Sequence Changes in the CDR2 Loop of a Nanobody against an ArsR Family Regulator

The target is an ArsR family transcriptional regulator from the Erythrobacter/Porphyrobacter group, and the sequence shown may be only one domain of it. ArsR proteins are DNA-binding regulators, many of which respond to metal ions. Everything below, structures and outcomes alike, is computed by a structure prediction model and has not been tested by experiment.

Target sequence: MSLAAAAAAQLLTIQRLEVLQLLADQPSGSANDAALCEALNAMSHVVSRDRMRELLFWLQAQGALHVLDLRMSSGMIVATLTERGHDIARGRSRIAGVAAIDGREA

The binder is a nanobody of 114 residues, numbered sequentially along the chain rather than by an antibody scheme.

Starting design: QVQLVESGGGLVQVGGSLRLSCVVSGSTFDDSSIGWYRQAPGKRREMVADILSGDFLLYAGSVKGRFTISRDNAKKTSYLQMNNVKPEDTGVYYCRLKNDDDYWGQGTQVTVSS

Predicted complex (target, then binder):
């Protein structure tokens, strides 16, 4: 694995954790992709809508959240944390491909 | 004329609680972002908590699980509930209202004593 590929993979794991943490801070555990992009931009971690959608679908495949696809109607997708997603966001559980909280140990 | 008035600052012991209020007048409140920022002596102003349009909540990592931001649209007021305060929470806390324009209050001092 090249150094560039390793850095990109590490960034992905951080972005995945950030999305779960943002959702966990919402009372509903839910947000649309545009709102998640706006939130990351406000934190100086800009992510495109396409990249956000890739992150969300990947996290759904891991069982961390559920995606409701409204692209045909409202042009957005809505992510809702599962119980597993809440556990990961709070550091009670871990999965490969999502960064550890505080960067050392789970 | 838009005015943001913070209140509720003061001296609080480590591990204690404090509630800040920000009353907004002269502007549309409901669709605006409303948030709290703080500045410690010799440091840059940083976001503490923010309610973005659409009621999306943001928190600084250092305050998650301890602070809660809320808003009451009928009273045009935002609250910051500060629990389990730490010495590093000491600083001037500013209310910020953002829509097409960006408005700031004059700030309220919070001092955490050990």
């Amino acid at each position: 694995m090249s150094l560039a590929a390793a850095a990109a993979a590490q960034l992905l794991t951080i972005q995945r954790l950030e999305v779960l943490q943002l959702l966990a801070d919402q009372p509903s555990g839910s947000a649309n992709d545009a709102a998640l992009c706006e939130a990351l931009n406000a934190m100086s971690h800009v992510v495109s809508r396409d990249r956000m959608r890739e992150l969300l679908f990947w996290l759904q495949a891991q069982g961390a959240l559920h995606v409701l696809d409204l692209r045909m109607s409202s042009g957005m997708i809505v992510a809702t944390l599962t119980e597993r997603g809440h556990d990961i966001a709070r550091g009670r559980s871990r999965i490969a491909g999502v960064a550890a909280i505080d960067g050392r140990e789970a | 004329q838009v005015q943001l008035v913070e209140s509720g600052g003061g001296l609080v012991q480590v591990g204690g609680s404090l509630r800040l209020s920000c009353v907004v007048s002269g502007s549309t409140f409901d669709d605006s972002s409303i948030g709290w920022y703080r500045q410690a002596p010799g440091k840059r102003r940083e976001m503490v908590a923010d309610i973005l349009s659409g009621d999306f909540l943001l928190y600084a990592g250092s305050v998650k699980g301890r602070f809660t931001i809320s808003r009451d649209n009928a009273k045009k007021t935002s609250y910051l509930q500060m629990n389990n305060v730490k010495p590093e929470d000491t600083g001037v806390y500013y209310c910020r209202l953002k829509n097409d324009d960006d408005y700031w209050g004059q700030g309220t001092q919070v001092t955490v004593s050990s």

The starting design sits on the target mainly through its second binding loop, CDR2. Binder Phe56 lies among target Leu22, Gln26, Ala31, Ala35, Leu36 and Ala39. Leu52 rests on Glu38 and Ala39, and Leu58 on Ala39 and Met43. The backbone of Leu57 hydrogen-bonds to Gln26 while its side chain covers Pro27. At the edge, Tyr59 lies against Asp25, with which framework Lys64 forms a salt bridge. In each round below, substitutions are made in the best design so far, called the parent sequence.

1. Owing to D55G/D101G, the complex is predicted to stay about as strong as the parent sequence, which is kept unchanged. Asp55, in CDR2, makes only marginal contact with target Gln26, and Gly55 does the same. Asp101, in CDR3, has no lasting contact before or after. Removing two negative charges together therefore costs little in the model, presumably because neither side chain is doing much at the interface.

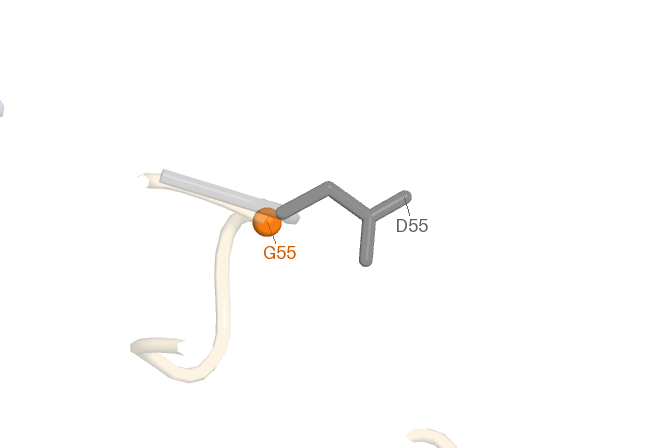
Close-up of D55G, with the old side chain in gray, the new one in orange and target residues, where close enough to be drawn, in blue. Each close-up shows one of several predicted models, with close polar atoms joined by dashes; the text counts only contacts that most of the models share.

2. For S32H/G54S, the predicted outcome is a gain of affinity over the parent sequence, and both substitutions are carried forward. Position 32, in CDR1, has no steady target contact as either serine or histidine. Position 54, in CDR2, changes more: Gly54 touches nothing consistently, whereas Ser54 hydrogen-bonds to target Glu38. A small polar side chain beside a carboxylate plausibly helps, though the pair is not tested apart.

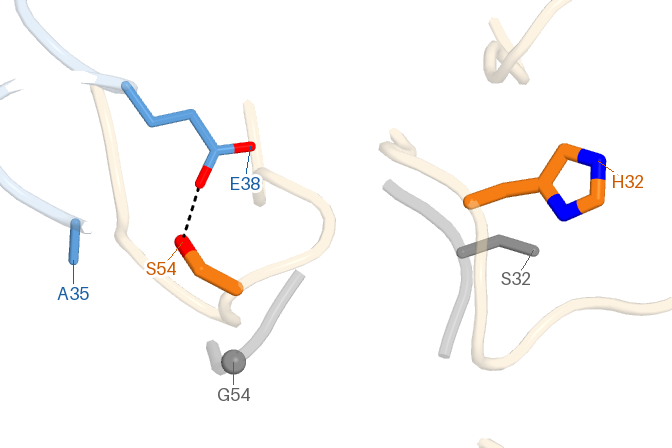
Close-up of G54S and S32H, with target residues Ala35 and Glu38.

3. Computed for L52R/L57A: far weaker binding to the target than the parent sequence, which is retained. Both residues are in CDR2. Leu52 rests on target Glu38, Ala39 and Ala42, while Leu57 covers Pro27 and hydrogen-bonds to Gln26 through its backbone. The model cannot place the variant reliably, so its new contacts are unknown. One likely factor is the loss of nonpolar surface at both positions, but their shares cannot be separated.

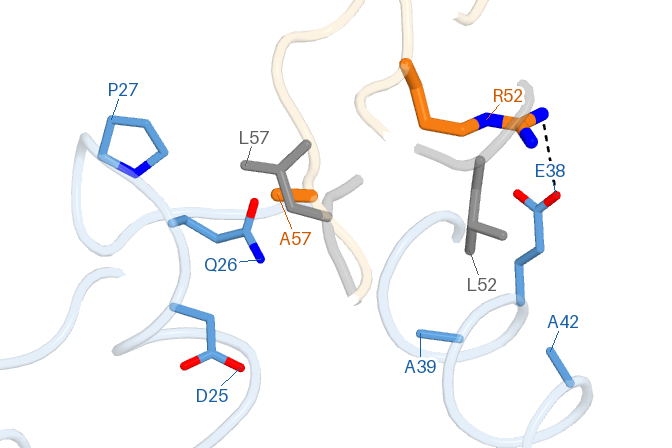
Close-up of L57A and L52R, with target residues including Gln26, Pro27, Glu38 and Ala39.

4. With D55T, binding is predicted to be weakened relative to the parent sequence, which remains in place. In CDR2, Asp55 only grazes target Gln26, and Thr55 loses even that. Neighboring Ser54 now also rests on Ala35, yet this does not compensate. The contacts are too slight to explain the decline. Threonine does remove a negative charge, but so does the glycine of round 1, which is tolerated in an earlier background alongside D101G.

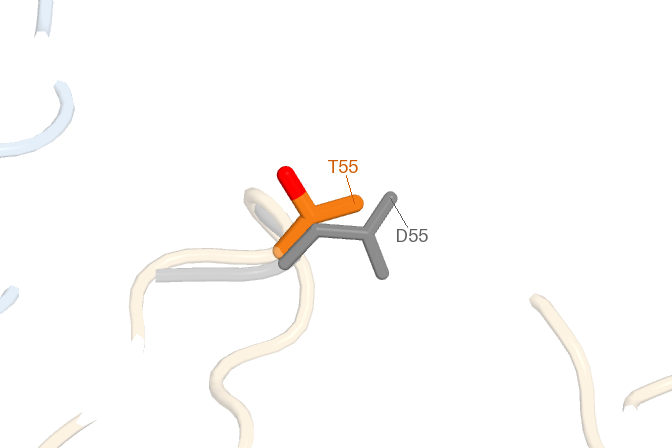
Close-up of D55T, with no target residue close enough to be drawn.

5. In silico, L58Y/Y59S should sharply lower affinity for the target, and the parent sequence stands. These adjacent CDR2 residues have separate roles: Leu58 rests on target Ala39, and Tyr59 lies against Asp25. No dependable placement emerges for the variant. The exchange puts a bulky aromatic ring where a compact nonpolar side chain was and removes the ring next door, which may upset both contacts, but the pair does not show which change matters more.

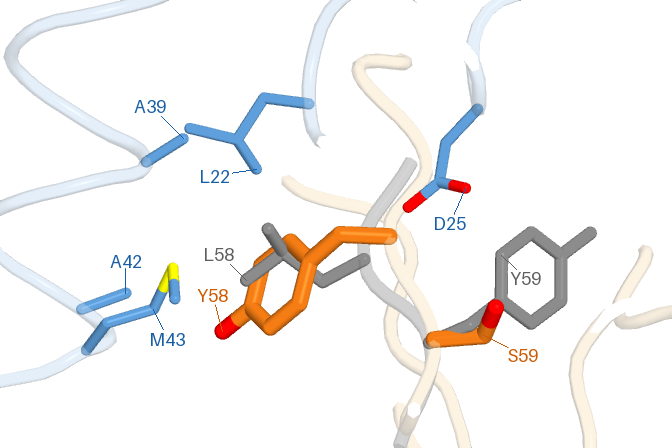
Close-up of L58Y and Y59S, with target residues including Asp25, Ala39 and Met43.

6. It is through S54L/D55L that the binder is next modified, and its predicted affinity falls far below that of the parent sequence, which is kept. In CDR2, Leu54 gains contact with target Ala34, Ala35 and Glu38 and hydrogen-bonds to Glu38 through its backbone, as Ser53 now does too. Leu55 loses the faint touch on Gln26. Farther along, Leu58 leaves Ala39 and Tyr59 leaves Asp25. Perhaps the two larger side chains shift the loop, trading established contacts for new ones.

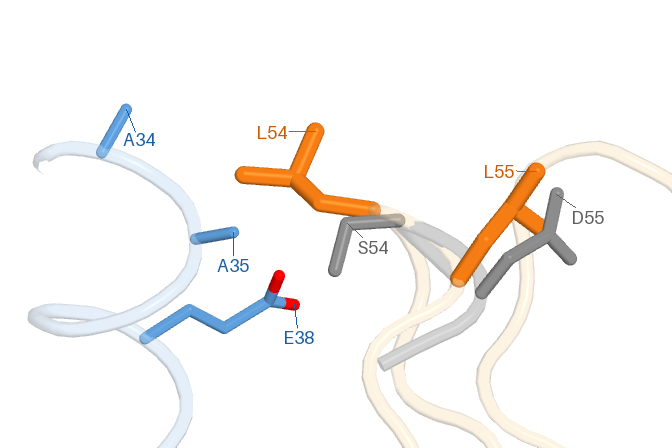
Close-up of S54L and D55L, with target residues Ala34, Ala35 and Glu38.

7. Owing to L52I/L58Y, the modelled complex weakens greatly against the parent sequence, which is unchanged. Both CDR2 leucines rest on target Ala39, and Leu52 also reaches Glu38 and Ala42. The variant has no trustworthy placement. Isoleucine is still nonpolar, so hydrophobic character alone does not rescue the pair; the size of the tyrosine beside small alanines may contribute, but neither substitution is isolated.

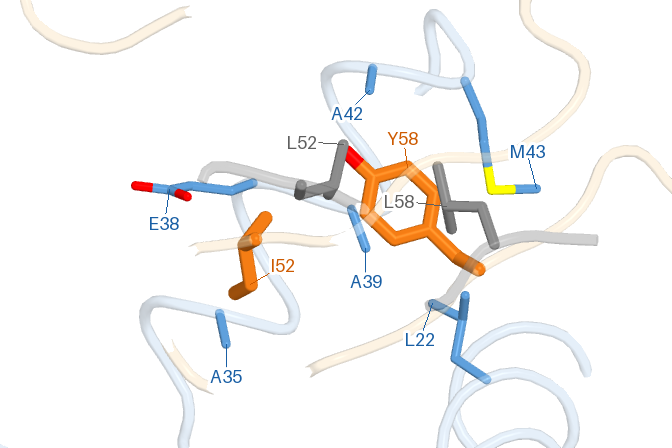
Close-up of L58Y and L52I, with target residues including Glu38, Ala39, Ala42 and Met43.

8. For S54N, the predicted outcome is a loss of affinity relative to the parent sequence, which is retained. In CDR2, Ser54 hydrogen-bonds to target Glu38; Asn54 makes only fleeting contact with Glu38 and Ala35, and neighboring Ser53 loses its own hydrogen bond to Glu38. Asparagine is polar too, so its greater size is the likelier difficulty.

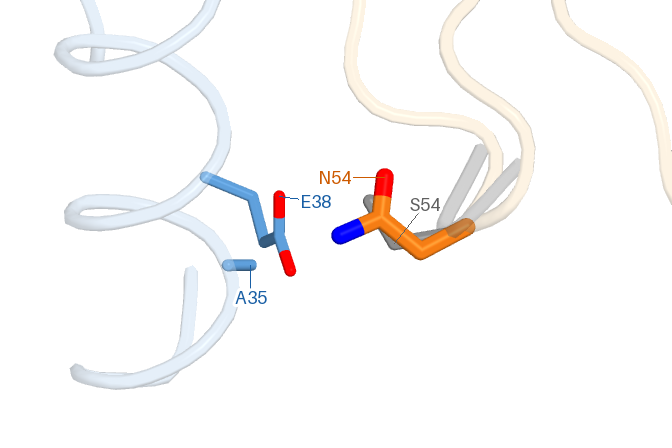
Close-up of S54N, with target residues Ala35 and Glu38.

9. Computed for S53G/L57F: far weaker binding to the target than the parent sequence, which stays. In CDR2, Ser53 hydrogen-bonds to target Glu38 and Gly53 touches nothing steadily; the bond from Ser54 to Glu38 disappears as well. Phe57 keeps both the backbone hydrogen bond to Gln26 and the contact with Pro27. The lost polar contacts with Glu38 may account for part of the drop, but the effect of the phenylalanine is not separated from them.

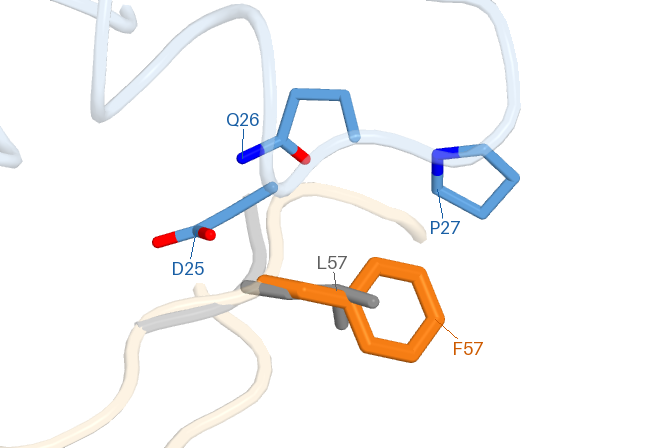
Close-up of L57F, with target residues Asp25, Gln26 and Pro27.

10. With S54I, binding is predicted to be greatly weakened relative to the parent sequence, which is kept. Ile54, in CDR2, lies against target Ala35 and Glu38, but the hydrogen bonds that Ser54 and Ser53 make to Glu38 are both gone. A likely reason is that isoleucine's side chain is nonpolar and cannot replace serine's hydrogen bond to a charged partner.

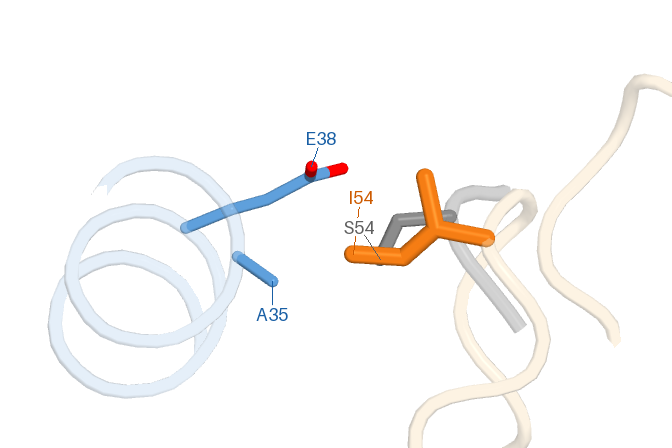
Close-up of S54I, with target residues Ala35 and Glu38.

11. In silico, F56I should raise affinity for the target above that of the parent sequence, and the substitution is carried forward. In the middle of CDR2, Phe56 touches target Leu22, Gln26, Ala31, Ala35, Leu36 and Ala39. Ile56 gives up Leu22 and Ala31 but keeps the rest. Meanwhile Ser53 and Ser54 gain backbone hydrogen bonds to Glu38, and Ser54 also meets Ala35. The smaller nonpolar side chain may let its neighbors settle closer.

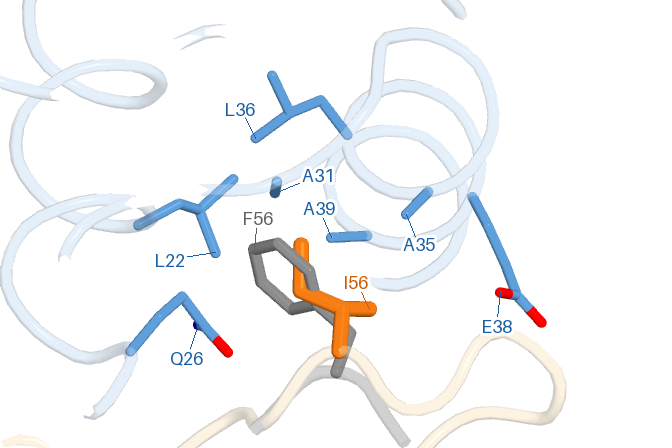
Close-up of F56I, with target residues including Leu22, Gln26, Ala35, Leu36 and Ala39.

12. It is through L57T that the binder is modified, and its predicted affinity falls far below that of the parent sequence, which remains. In CDR2, Thr57 retains the backbone hydrogen bond to target Gln26 but loses Leu57's contact with Pro27. Ser53 also drops its backbone hydrogen bond to Glu38, and Ile56 leaves Ala35. As the only change, this suggests that the larger nonpolar side chain matters here beyond the backbone bond.

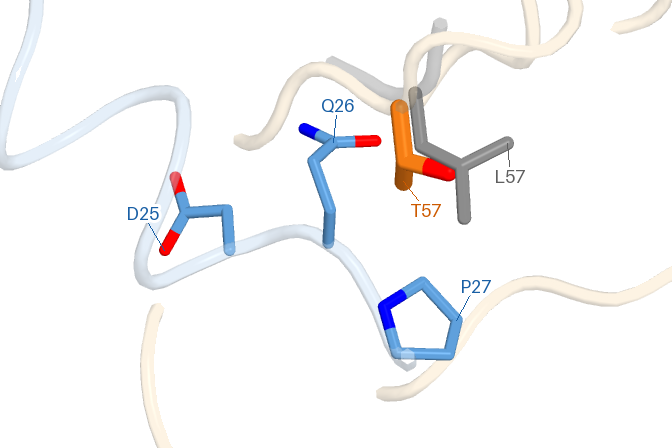
Close-up of L57T, with target residues Asp25, Gln26 and Pro27.

13. Owing to S54N/L57F, the complex is predicted to weaken greatly against the parent sequence, which is unchanged. Within CDR2, Asn54 still meets target Ala35 and hydrogen-bonds to Glu38, but the backbone bond at this position is lost. Phe57 keeps its contacts with Gln26 and Pro27. Elsewhere, Leu52 leaves Ala39 and Ser53 loses its hydrogen bonds to Glu38. Added bulk at both positions may disturb the loop, though the pair leaves their shares unresolved.

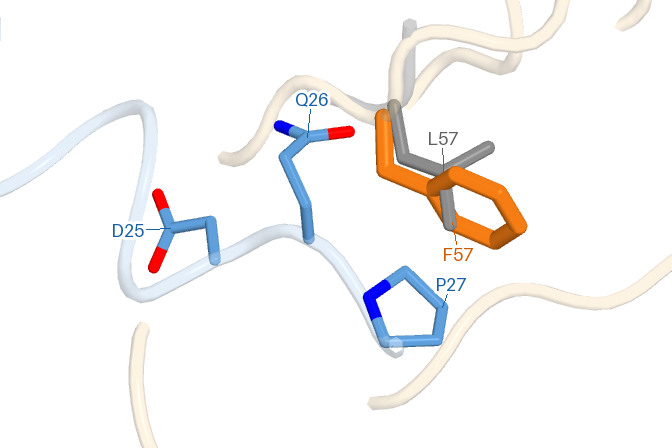
Close-up of L57F, with target residues Asp25, Gln26 and Pro27.

14. For D55S/I56Q, the predicted outcome is a large loss of affinity relative to the parent sequence, which is retained. Asp55 barely meets target Gln26, while neighboring Ile56, also in CDR2, rests on Gln26, Ala35, Leu36 and Ala39. The variant cannot be placed with confidence. Glutamine's polar side chain is probably a poor match for the largely nonpolar surface under position 56, although D55S is changed at the same time.

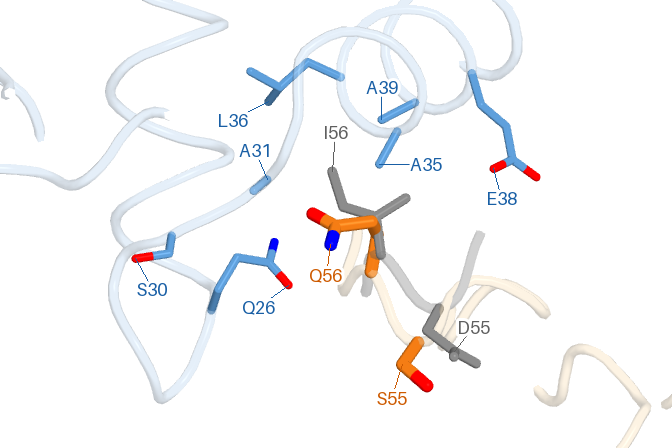
Close-up of I56Q and D55S, with target residues including Gln26, Ala35, Leu36 and Ala39.

15. Computed for S53R/D55E: tighter binding to the target than the parent sequence, and both substitutions are carried forward. In CDR2, Arg53 keeps the backbone hydrogen bond to target Glu38 but loses the serine's second one. Glu55 only brushes Gln26, as Asp55 does. The listed contacts therefore do not explain the gain. Attraction between positive Arg53 and negative Glu38 is one possibility, and the pair does not reveal which substitution helps.

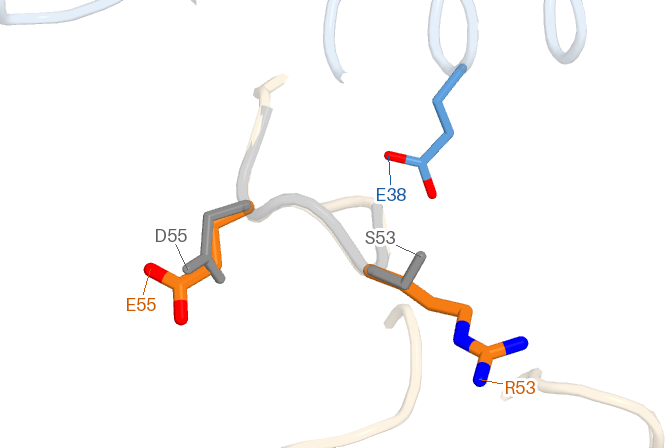
Close-up of S53R and D55E, with target residue Glu38.

16. With L52M/I56P, binding is predicted to be greatly weakened relative to the parent sequence, which is kept. Leu52 rests on target Glu38 and Ala39, and Ile56 on Gln26, Ala35, Leu36 and Ala39, so both CDR2 positions are buried in the contact. The model gives no reliable arrangement for the variant. Proline offers a smaller nonpolar surface than isoleucine and stiffens the backbone, a plausible handicap, but methionine's part is unknown.

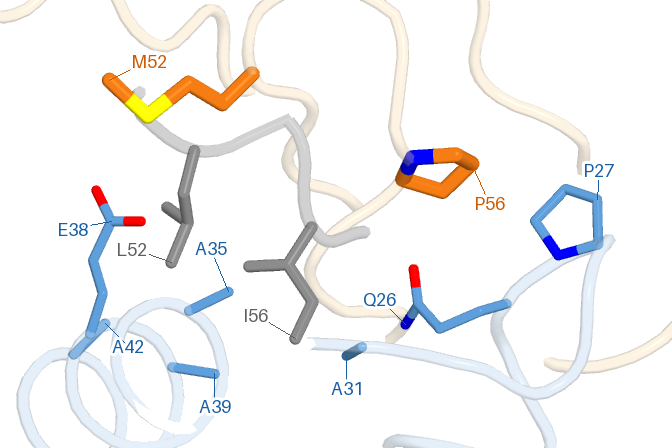
Close-up of I56P and L52M laid onto the earlier design's pose, with target residues including Gln26, Ala35, Glu38 and Ala39.

17. In silico, Y59E should sharply lower affinity for the target, and the parent sequence stands. At the end of CDR2, Tyr59 lies against target Asp25; Glu59 makes no steady contact. The damage spreads: Ile56 leaves Leu36, Leu57 leaves Pro27, and framework Lys64 no longer rests on Asp25. Since this is a single change, the loss belongs to position 59, and repulsion between two negative side chains is a likely contributor.

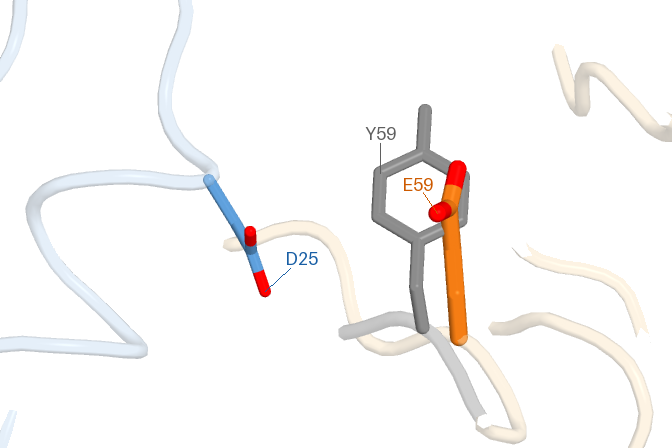
Close-up of Y59E, with target residue Asp25.

18. It is through L58G/Y59D that the binder is modified, and its predicted affinity falls far below that of the parent sequence, which is retained. Leu58 rests on target Ala39 and Tyr59 on Asp25, side by side in CDR2. The variant has no dependable placement. Glycine removes the nonpolar side chain, and aspartate sets a negative charge near Asp25; either could do harm, and the pair does not apportion it.

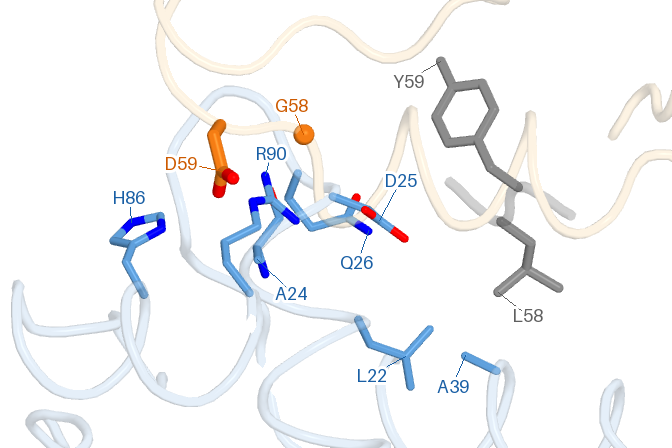
Close-up of L58G and Y59D laid onto the earlier design's pose, with target residues including Asp25, Gln26 and Ala39.

The best design overall is the one from round 15. It differs from the starting design by S32H, S53R, G54S, D55E and F56I, and is predicted to bind far better.

Final design: QVQLVESGGGLVQVGGSLRLSCVVSGSTFDDHSIGWYRQAPGKRREMVADILRSEILLYAGSVKGRFTISRDNAKKTSYLQMNNVKPEDTGVYYCRLKNDDDYWGQGTQVTVSS

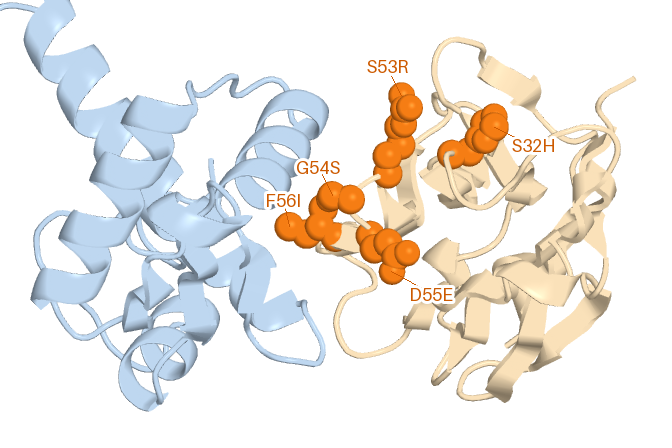
The whole final complex, with the target in pale blue, the binder in pale orange and the side chains that differ from the start as orange spheres.

What this target wants from a binder, so far as the predictions show, is a CDR2 loop with a nonpolar center and polar or charged contacts around it. Position 56 favors a compact nonpolar side chain over Gln26, Ala35, Leu36 and Ala39: isoleucine is preferred to phenylalanine, while glutamine and proline fare badly in paired changes. Position 57 favors leucine over Pro27. Threonine alone is costly, and alanine and phenylalanine appear only in losing pairs, the latter despite keeping its contacts. Leucine is also the safest choice at 52 and 58, near Ala39, although no replacement there is tested alone.

Facing Glu38, position 54 favors small, polar serine; asparagine and isoleucine each weaken the predicted complex on their own. Arginine at 53 belongs to a favorable pair, with its own share unsettled. Position 55 is harder to read: glutamate comes with that same gain, glycine is tolerated in one pair, and threonine alone is unfavorable. Near Asp25, the predictions favor keeping tyrosine at 59 and avoiding negative charge there, with Lys64, never varied here, supplying the salt bridge. Changes at 32 and 101 touch nothing steadily, so they offer no firm lesson.